The binder covers a mixed surface on a substrate-binding periplasmic protein from Undibacterium, where helices and loops present aliphatic and aromatic side chains among polar and charged ones. It is a helical minibinder of 67 residues. All structures and binding outcomes described here are computed estimates, and none has been tested by experiment.

Target sequence: MNFLFRSVILFGTLVSGFAHANDNITVSFNERPPYLTQGTDGAASGLIGTAASEAFKAAGLDVTWSKVPPNRQLIVVKEGGNNCAIGWFKTPERTQFAKFTNPIYRDKPTIILANPKFEGKDGSKLSDLLTAKGVRVLVKENFSYGGFIDGKLESLKPTLVKSNGTPSQMLQLIHAHTADFMFASEEESKYLIEQSGVASNSLKQLKAADMPNGEFRYIMCSNQVPDSVISRLNKVIKFK

Starting binder sequence: MSEFEEAFDELFDENDGLLPVDQLERFVREFHRAGLVTYEEMLFVRQFLPDKSKPRYLRFVNRLARE

In the starting model, the binder's first helix lies against the target's Pro69, Pro70, Asn71 and Trp88, and the loop after it reaches Arg32, Phe89 and Arg217. The second helix meets the target's Asn142 and Phe143, the third rests on Ile75, and the fourth approaches Glu93. Each variant is built on the best design so far and compared with it.

Asp16Tyr/Pro50Ala comes out far behind the starting design in the prediction. The binder's loop residue Asp16 forms salt bridges with the target's Arg32 and Arg217 and lies against Phe89, while binder Pro50 only grazes target Glu93. The variant cannot be placed reliably on the target. Replacing a carboxylate between arginines with a bulky neutral ring is a plausible cause, although the proline swap may contribute.

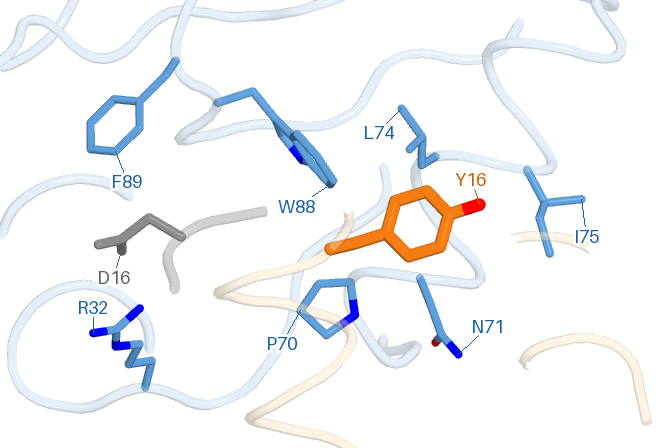
Asp16Tyr, laid onto the earlier pose near target Arg32, Trp88 and Phe89, with the old side chain gray, the new one orange and target residues blue. Each close-up shows one of several predicted models, with close polar atoms joined by dashes; the text goes by what most predictions agree on, which may be fewer bonds.

Arg26Gly/Asp51Ala leaves the prediction essentially level. Binder position 26, in the second helix, has only glancing contact with target Asn142 before and after. In the fourth helix, Ala51 keeps the backbone hydrogen bond to target Glu93 and sheds both the packing and the like-charge encounter of Asp51. Elsewhere, binder Phe48 gains contact with target Leu74, and binder Glu30 loses its hydrogen bond to Asn142. Either these side chains matter little here or the effects cancel. The starting design is retained.

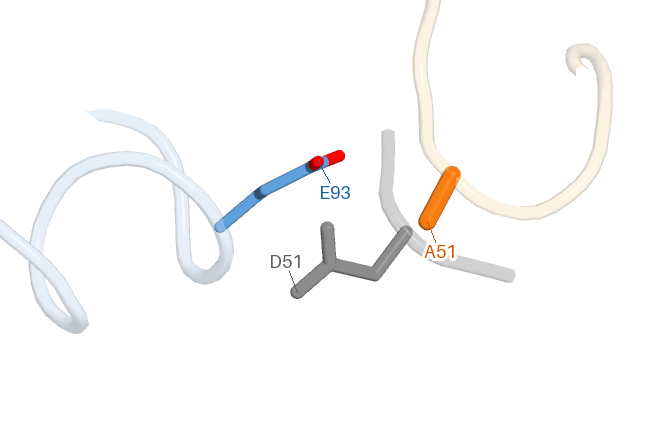
Asp51Ala beside target Glu93.

The calculation disfavors Pro50Val. Valine in this binder loop packs against target Glu93 more fully than proline does, but the neighboring Asp51 loses its backbone hydrogen bond and packing with that residue. New hydrogen bonds, from binder Asp16 to target Arg94 and binder Arg26 to target Asn142, do not make up the difference. Proline restricts backbone rotation, so it may serve mainly to shape the approach to the fourth helix.

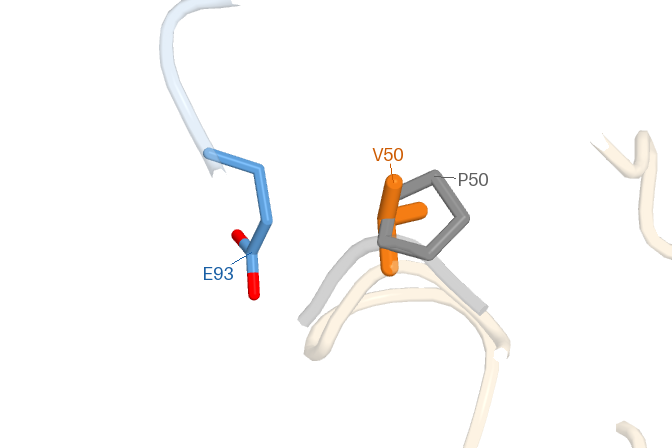
Pro50Val beside target Glu93.

Phe8Ser is strongly disfavored by the calculation. Phe8, in the binder's first helix, makes only marginal contact with target Asn71, yet the serine variant has no dependable pose. So little contact does not explain the loss. The ring may instead support the binder's own fold, which a small polar side chain would do poorly.

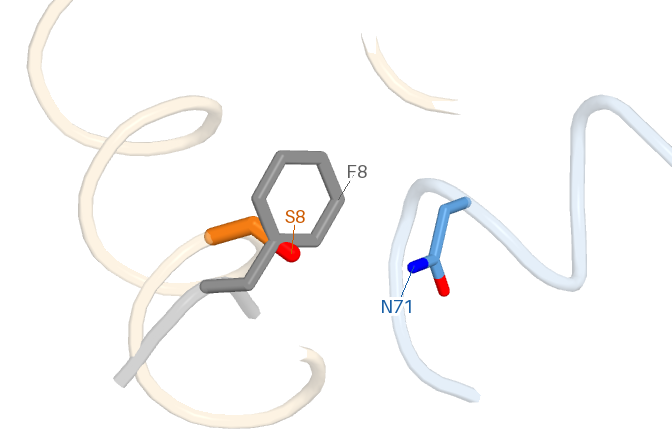
Phe8Ser beside target Asn71.

With Phe12His, the design falls far behind in the prediction. Phe12 projects from the binder's first helix onto the target's Pro70, Asn71 and Trp88, and with histidine the placement becomes uncertain. Proline and tryptophan offer good surfaces for a nonpolar ring. Histidine is also aromatic, but it is smaller and its nitrogens need hydrogen-bond partners, which probably makes it a poor match.

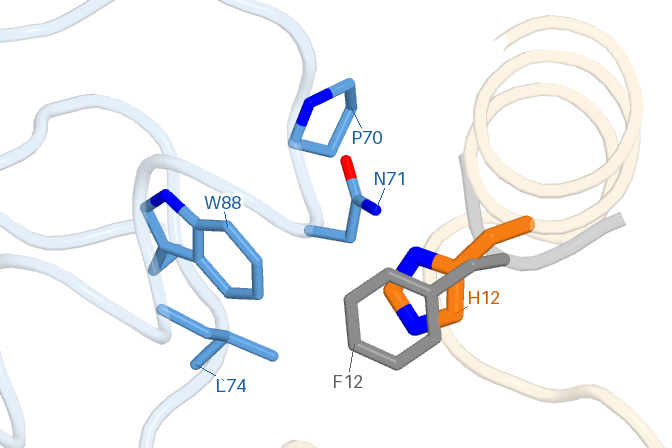
Phe12His among target Pro70, Asn71, Leu74 and Trp88.

Asp13Gln/Asp16Leu also comes out far behind in the prediction. Binder Asp13, in the first helix, has a salt bridge to target Arg32 and a hydrogen bond to Asn30. Gln13 gives these up, keeps the backbone bond to Arg32 and the packing on Pro70, and adds packing on Arg32 and a bond to the backbone of target Glu31. Leu16 still lies against target Phe89 but cannot pair with Arg32 or Arg217. Because much of the packing survives, the result suggests that this patch needs negative charge, without showing which aspartate matters more.

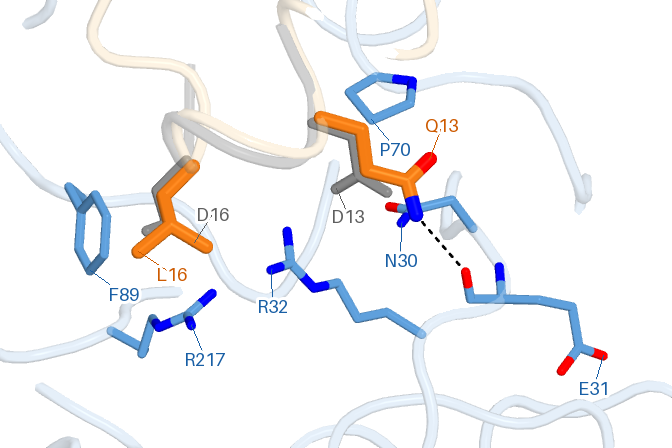
Asp13Gln/Asp16Leu with target Asn30, Glu31, Arg32, Pro70, Phe89 and Arg217.

The calculation disfavors Phe48Glu by a wide margin. From the binder's third helix, Phe48 covers the target's Asn71 and Ile75, whereas the glutamate variant yields no trustworthy complex. A carboxylate against isoleucine would give up water without gaining a charged partner, so this patch appears to need a hydrophobic side chain.

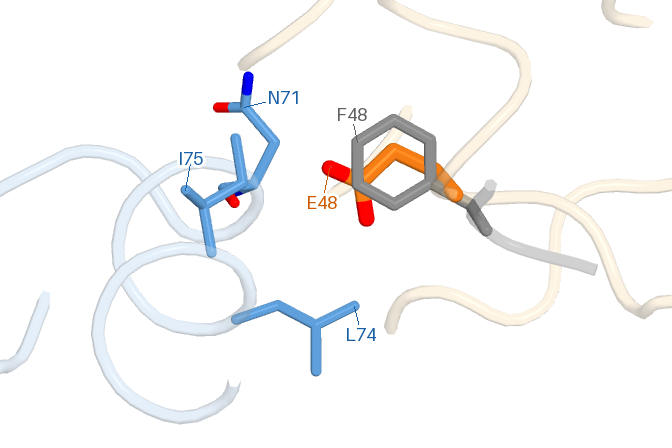
Phe48Glu near target Asn71, Leu74 and Ile75.

For Glu30Thr/Pro50Ile, the prediction puts the variant far behind. Glu30, in the binder's second helix, hydrogen-bonds to target Asn142, and threonine may be too short to do so, though no reliable pose is available to check. That bond also disappears in Arg26Gly/Asp51Ala with no net cost, so its loss is an incomplete explanation. Isoleucine at position 50 could repeat the difficulty seen with valine, but the swaps cannot be separated.

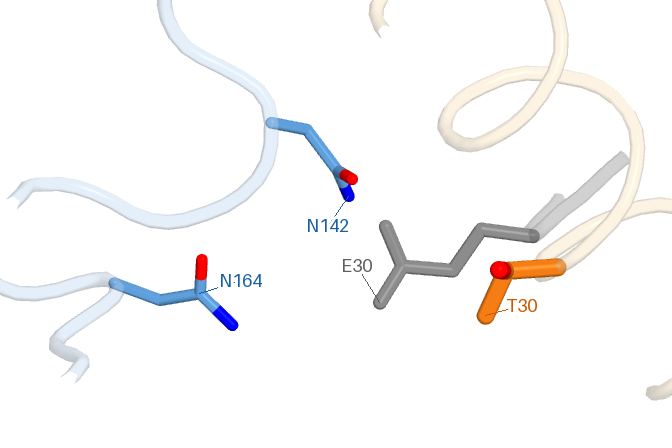
Glu30Thr, laid onto the earlier pose near target Asn142 and Asn164.

Phe12Val is heavily disfavored in the calculation. Binder Val12 hardly reaches target Pro70 and leaves Asn71 and Trp88 behind. The pose shifts, bringing binder Glu5, Phe8 and Glu14 against the target's Ile75, Asn71 and Arg32, respectively, while binder Asp13 loses its bonds to Asn30 and Arg32. Taken with the histidine result, this suggests that position 12 needs both size and nonpolar character, and that it helps hold the helix in register.

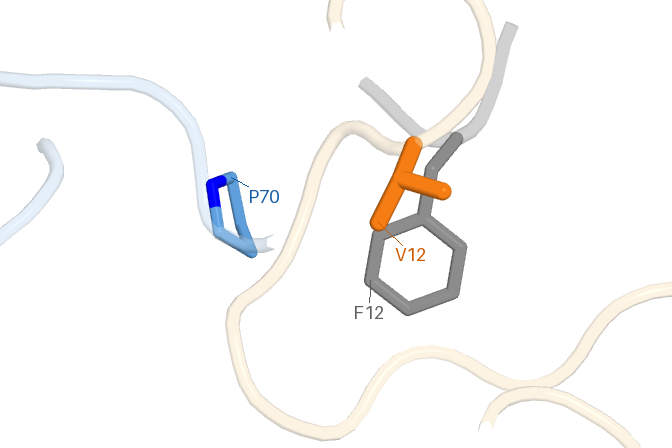
Phe12Val near target Pro70, with the old binder laid onto the new pose.

Glu10's neighbor on the next turn is changed in Gly17Arg only in the sense of sequence proximity; the swap itself lies in the binder's first loop, and it comes out far behind in the prediction. Gly17 makes a backbone hydrogen bond to target Arg94, and the arginine variant has no well-defined position on the target. Glycine permits tight turns and close approach. Arginine may hinder both, while also bringing positive charge toward Arg94.

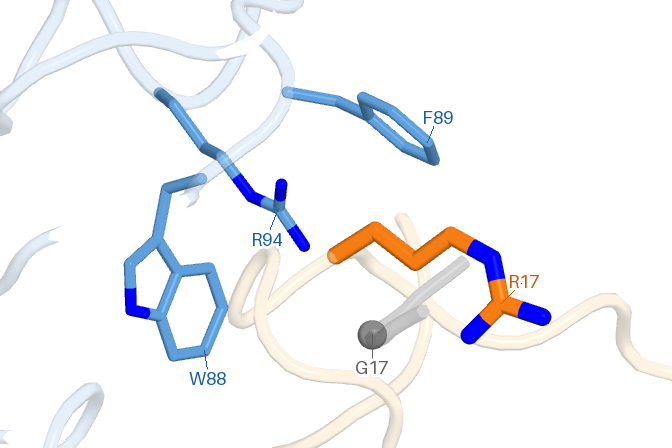
Gly17Arg, laid onto the earlier pose near target Trp88, Phe89 and Arg94.

Glu14Phe comes out ahead in the prediction. This position in the binder's first helix trades a salt bridge with target Lys140 for packing against Phe143 and Tyr145. Binder Glu10 takes over the pairing with Lys140, and both Glu10 and Leu11 settle against Phe143. Hydrogen bonds from binder Asp13 to target Asn30, Gly17 to Arg94 and Glu30 to Asn142 are lost. Covering the aromatic patch apparently outweighs those losses, and the variant becomes the best design so far.

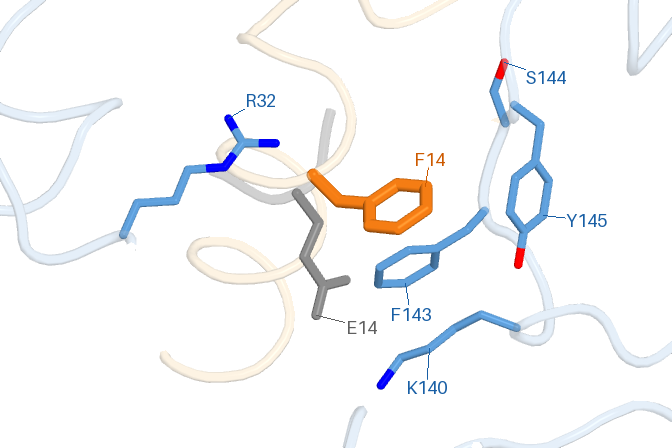
Glu14Phe with target Arg32, Lys140, Phe143, Ser144 and Tyr145.

Against this Phe14 design, the calculation disfavors Glu10Gln/Leu11Ile. Both swaps are in the binder's first helix. Gln10 has no lasting contact with the target, losing the salt bridge to Lys140 and the packing on Phe143, while Ile11 stays against Phe143 as leucine does. The missing charge is the more visible change, but isoleucine is also less suited to a helix and may share the cost.

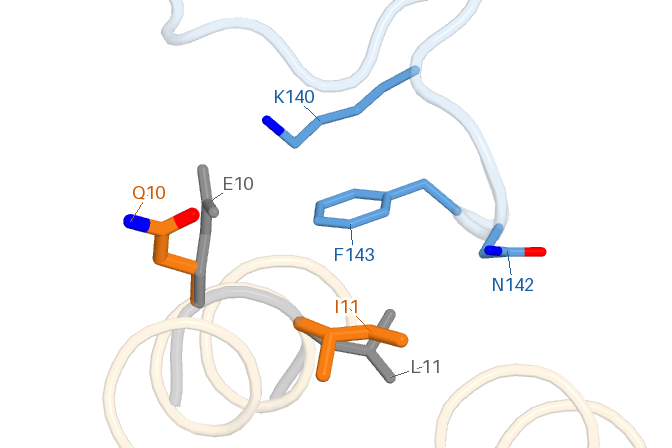
Glu10Gln/Leu11Ile with target Lys140, Asn142 and Phe143.

Phe8Tyr/Asp9Tyr lands far behind in the prediction. In the best design so far, binder Phe8 packs against target Asn71 and Asp9 hydrogen-bonds to it. Tyr8 loses steady contact, and Tyr9 replaces the bond with packing. Farther away, binder Leu18 meets target Thr91, and binder Gln23 exchanges its bond to the Asn142 backbone for bonds to Ser144 and Asp150. The added hydroxyl at position 8 or the bulk at position 9 may disturb how the first helix sits.

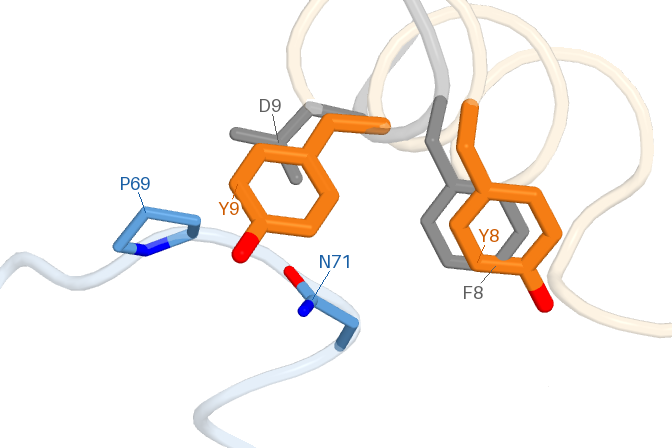
Phe8Tyr/Asp9Tyr beside target Pro69 and Asn71.

The calculation strongly disfavors Phe44Val/Pro50His. Phe44, in the binder's third helix, rests on target Ile75, and Pro50 again only brushes Glu93. No credible pose emerges for the variant. Valine probably covers less of the hydrophobic patch, and losing the proline may loosen the adjoining loop, but neither effect is isolated.

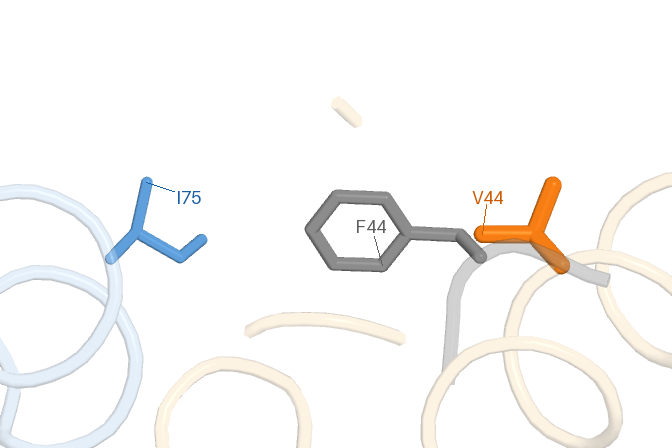
Phe44Val, laid onto the earlier pose near target Ile75.

Pro20Lys/Gln23His is favored by the calculation. Binder loop residue Pro20 has no steady target contact, whereas Lys20 reaches a salt bridge with target Asp150. In the second helix, His23 keeps the glutamine's hydrogen bond to the backbone of target Asn142, adds one to the backbone of Phe143, and packs against Asn142 and Ser144. Binder Phe27 and Glu30 also engage Asn142, and Asp51 regains its backbone bond to target Glu93. Charge pairing and a polar ring suited to the exposed loop backbone could each help. Both swaps are carried forward with Phe14.

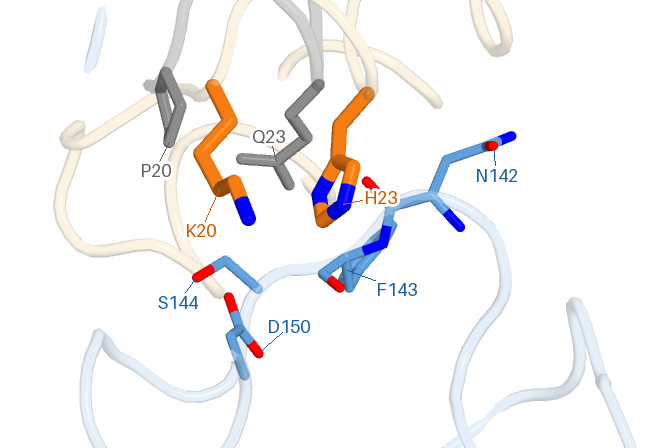
Pro20Lys/Gln23His with target Asn142, Phe143, Ser144 and Asp150.

Phe12Ile/Arg26Trp trails far behind the updated design in the prediction. Binder Phe12 by now covers target Leu74 as well as Pro70, Asn71 and Trp88, and binder Arg26 hydrogen-bonds to target Asn142. The variant's placement is unresolved. Isoleucine, like valine, lacks the broad flat ring, which fits the earlier results at position 12, although tryptophan could also crowd Asn142.

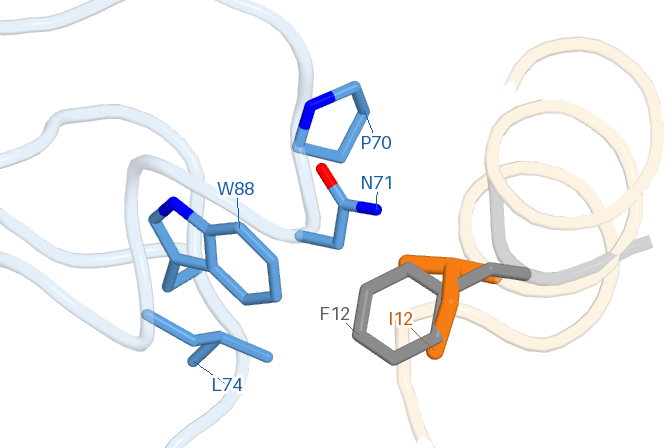
Phe12Ile among target Pro70, Asn71, Leu74 and Trp88.

The prediction likewise places Asn15Arg/Gln47Leu far behind. At the end of the binder's first helix, Asn15 packs against target Ser144 and hydrogen-bonds to its backbone, while Gln47 in the third helix lies on target Ile75. No convincing complex is obtained. Leucine seems compatible with isoleucine, so the likelier difficulty is a long cation replacing a compact hydrogen-bonding group near the target's arginines. This pair of swaps cannot confirm that.

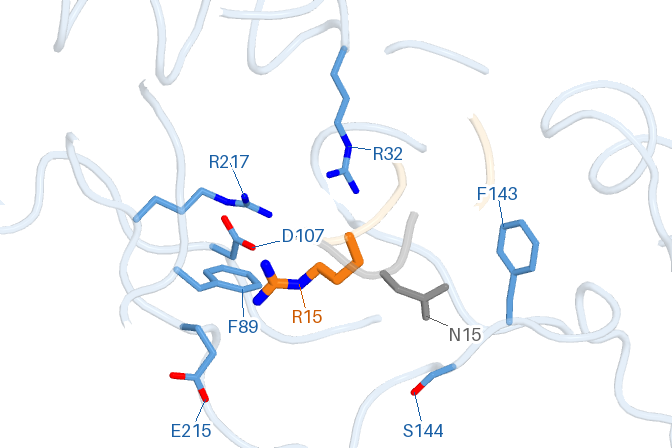
Asn15Arg, laid onto the earlier pose near target Arg32, Phe89, Phe143, Ser144 and Arg217.

Asp9Glu/Asp16Glu comes out ahead in the prediction. Binder position 9 gives up a hydrogen bond to target Asn71 and a salt bridge with Arg72, and packs against Pro69 instead. Glu16 preserves the aspartate's salt bridges with target Arg32 and Arg217, its packing on Phe89 and its backbone bond to Arg94. Binder Asn15 gains a bond to the backbone of target Asn142, while binder Phe27 and Glu30 leave that residue and Glu10 loses its salt bridge with target Lys140. These contacts do not clearly explain the gain. Glutamate's longer reach or its greater helix preference at position 9 may help, and both swaps are kept.

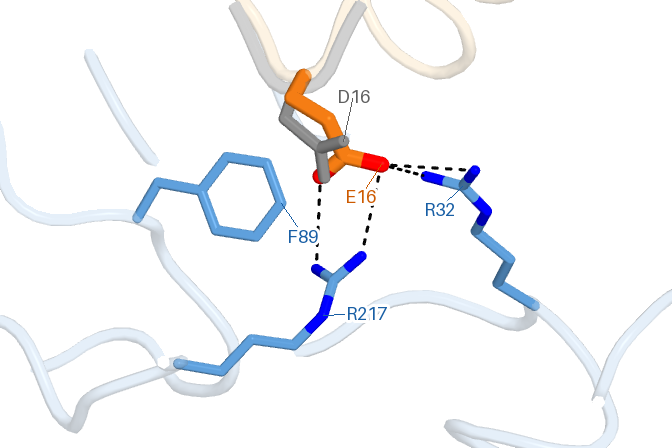
Asp16Glu with target Arg32, Phe89 and Arg217.

This variant is the best overall. It combines Asp9Glu/Glu14Phe/Asp16Glu/Pro20Lys/Gln23His, has a confidently modelled interface and comes out far ahead of the starting design in the prediction.

Final binder sequence: MSEFEEAFEELFDFNEGLLKVDHLERFVREFHRAGLVTYEEMLFVRQFLPDKSKPRYLRFVNRLARE

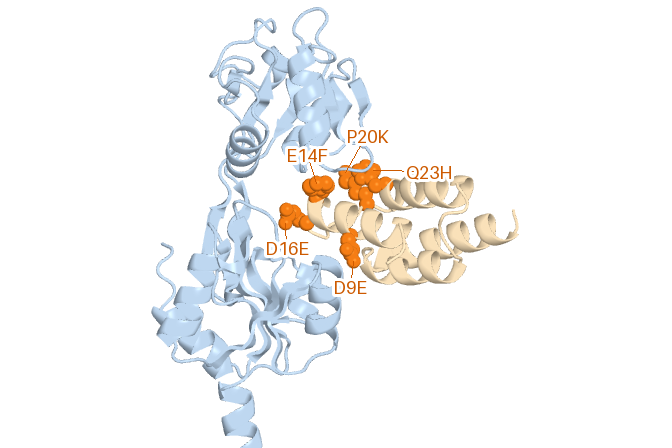
The final complex, with the target pale blue, the binder pale orange and the side chains that differ from the start shown as orange spheres.

For this target, the predictions favor a binder that sets large nonpolar rings on separate patches: Phe12 on the target's Pro70, Asn71, Leu74 and Trp88, Phe48 on Asn71, Leu74 and Ile75, and Phe14 beside Phe143, where in the final model it also covers Lys140 and Pro167. They favor carboxylates at binder positions 13 and 16, facing target Arg32 and Arg217, and polar groups such as Asn15 and His23 along the target loop from Asn142 to Ser144. Lys20 belongs to a favored pair of swaps, but its salt bridge does not persist in the final model. Binder Phe8, Gly17 and Pro50 appear worth keeping despite their modest contacts, probably for structural reasons. The calculations argue against smaller or polar residues at position 12, an acid at position 48, an arginine at position 17, and stripping the negative charge that faces the target's arginines.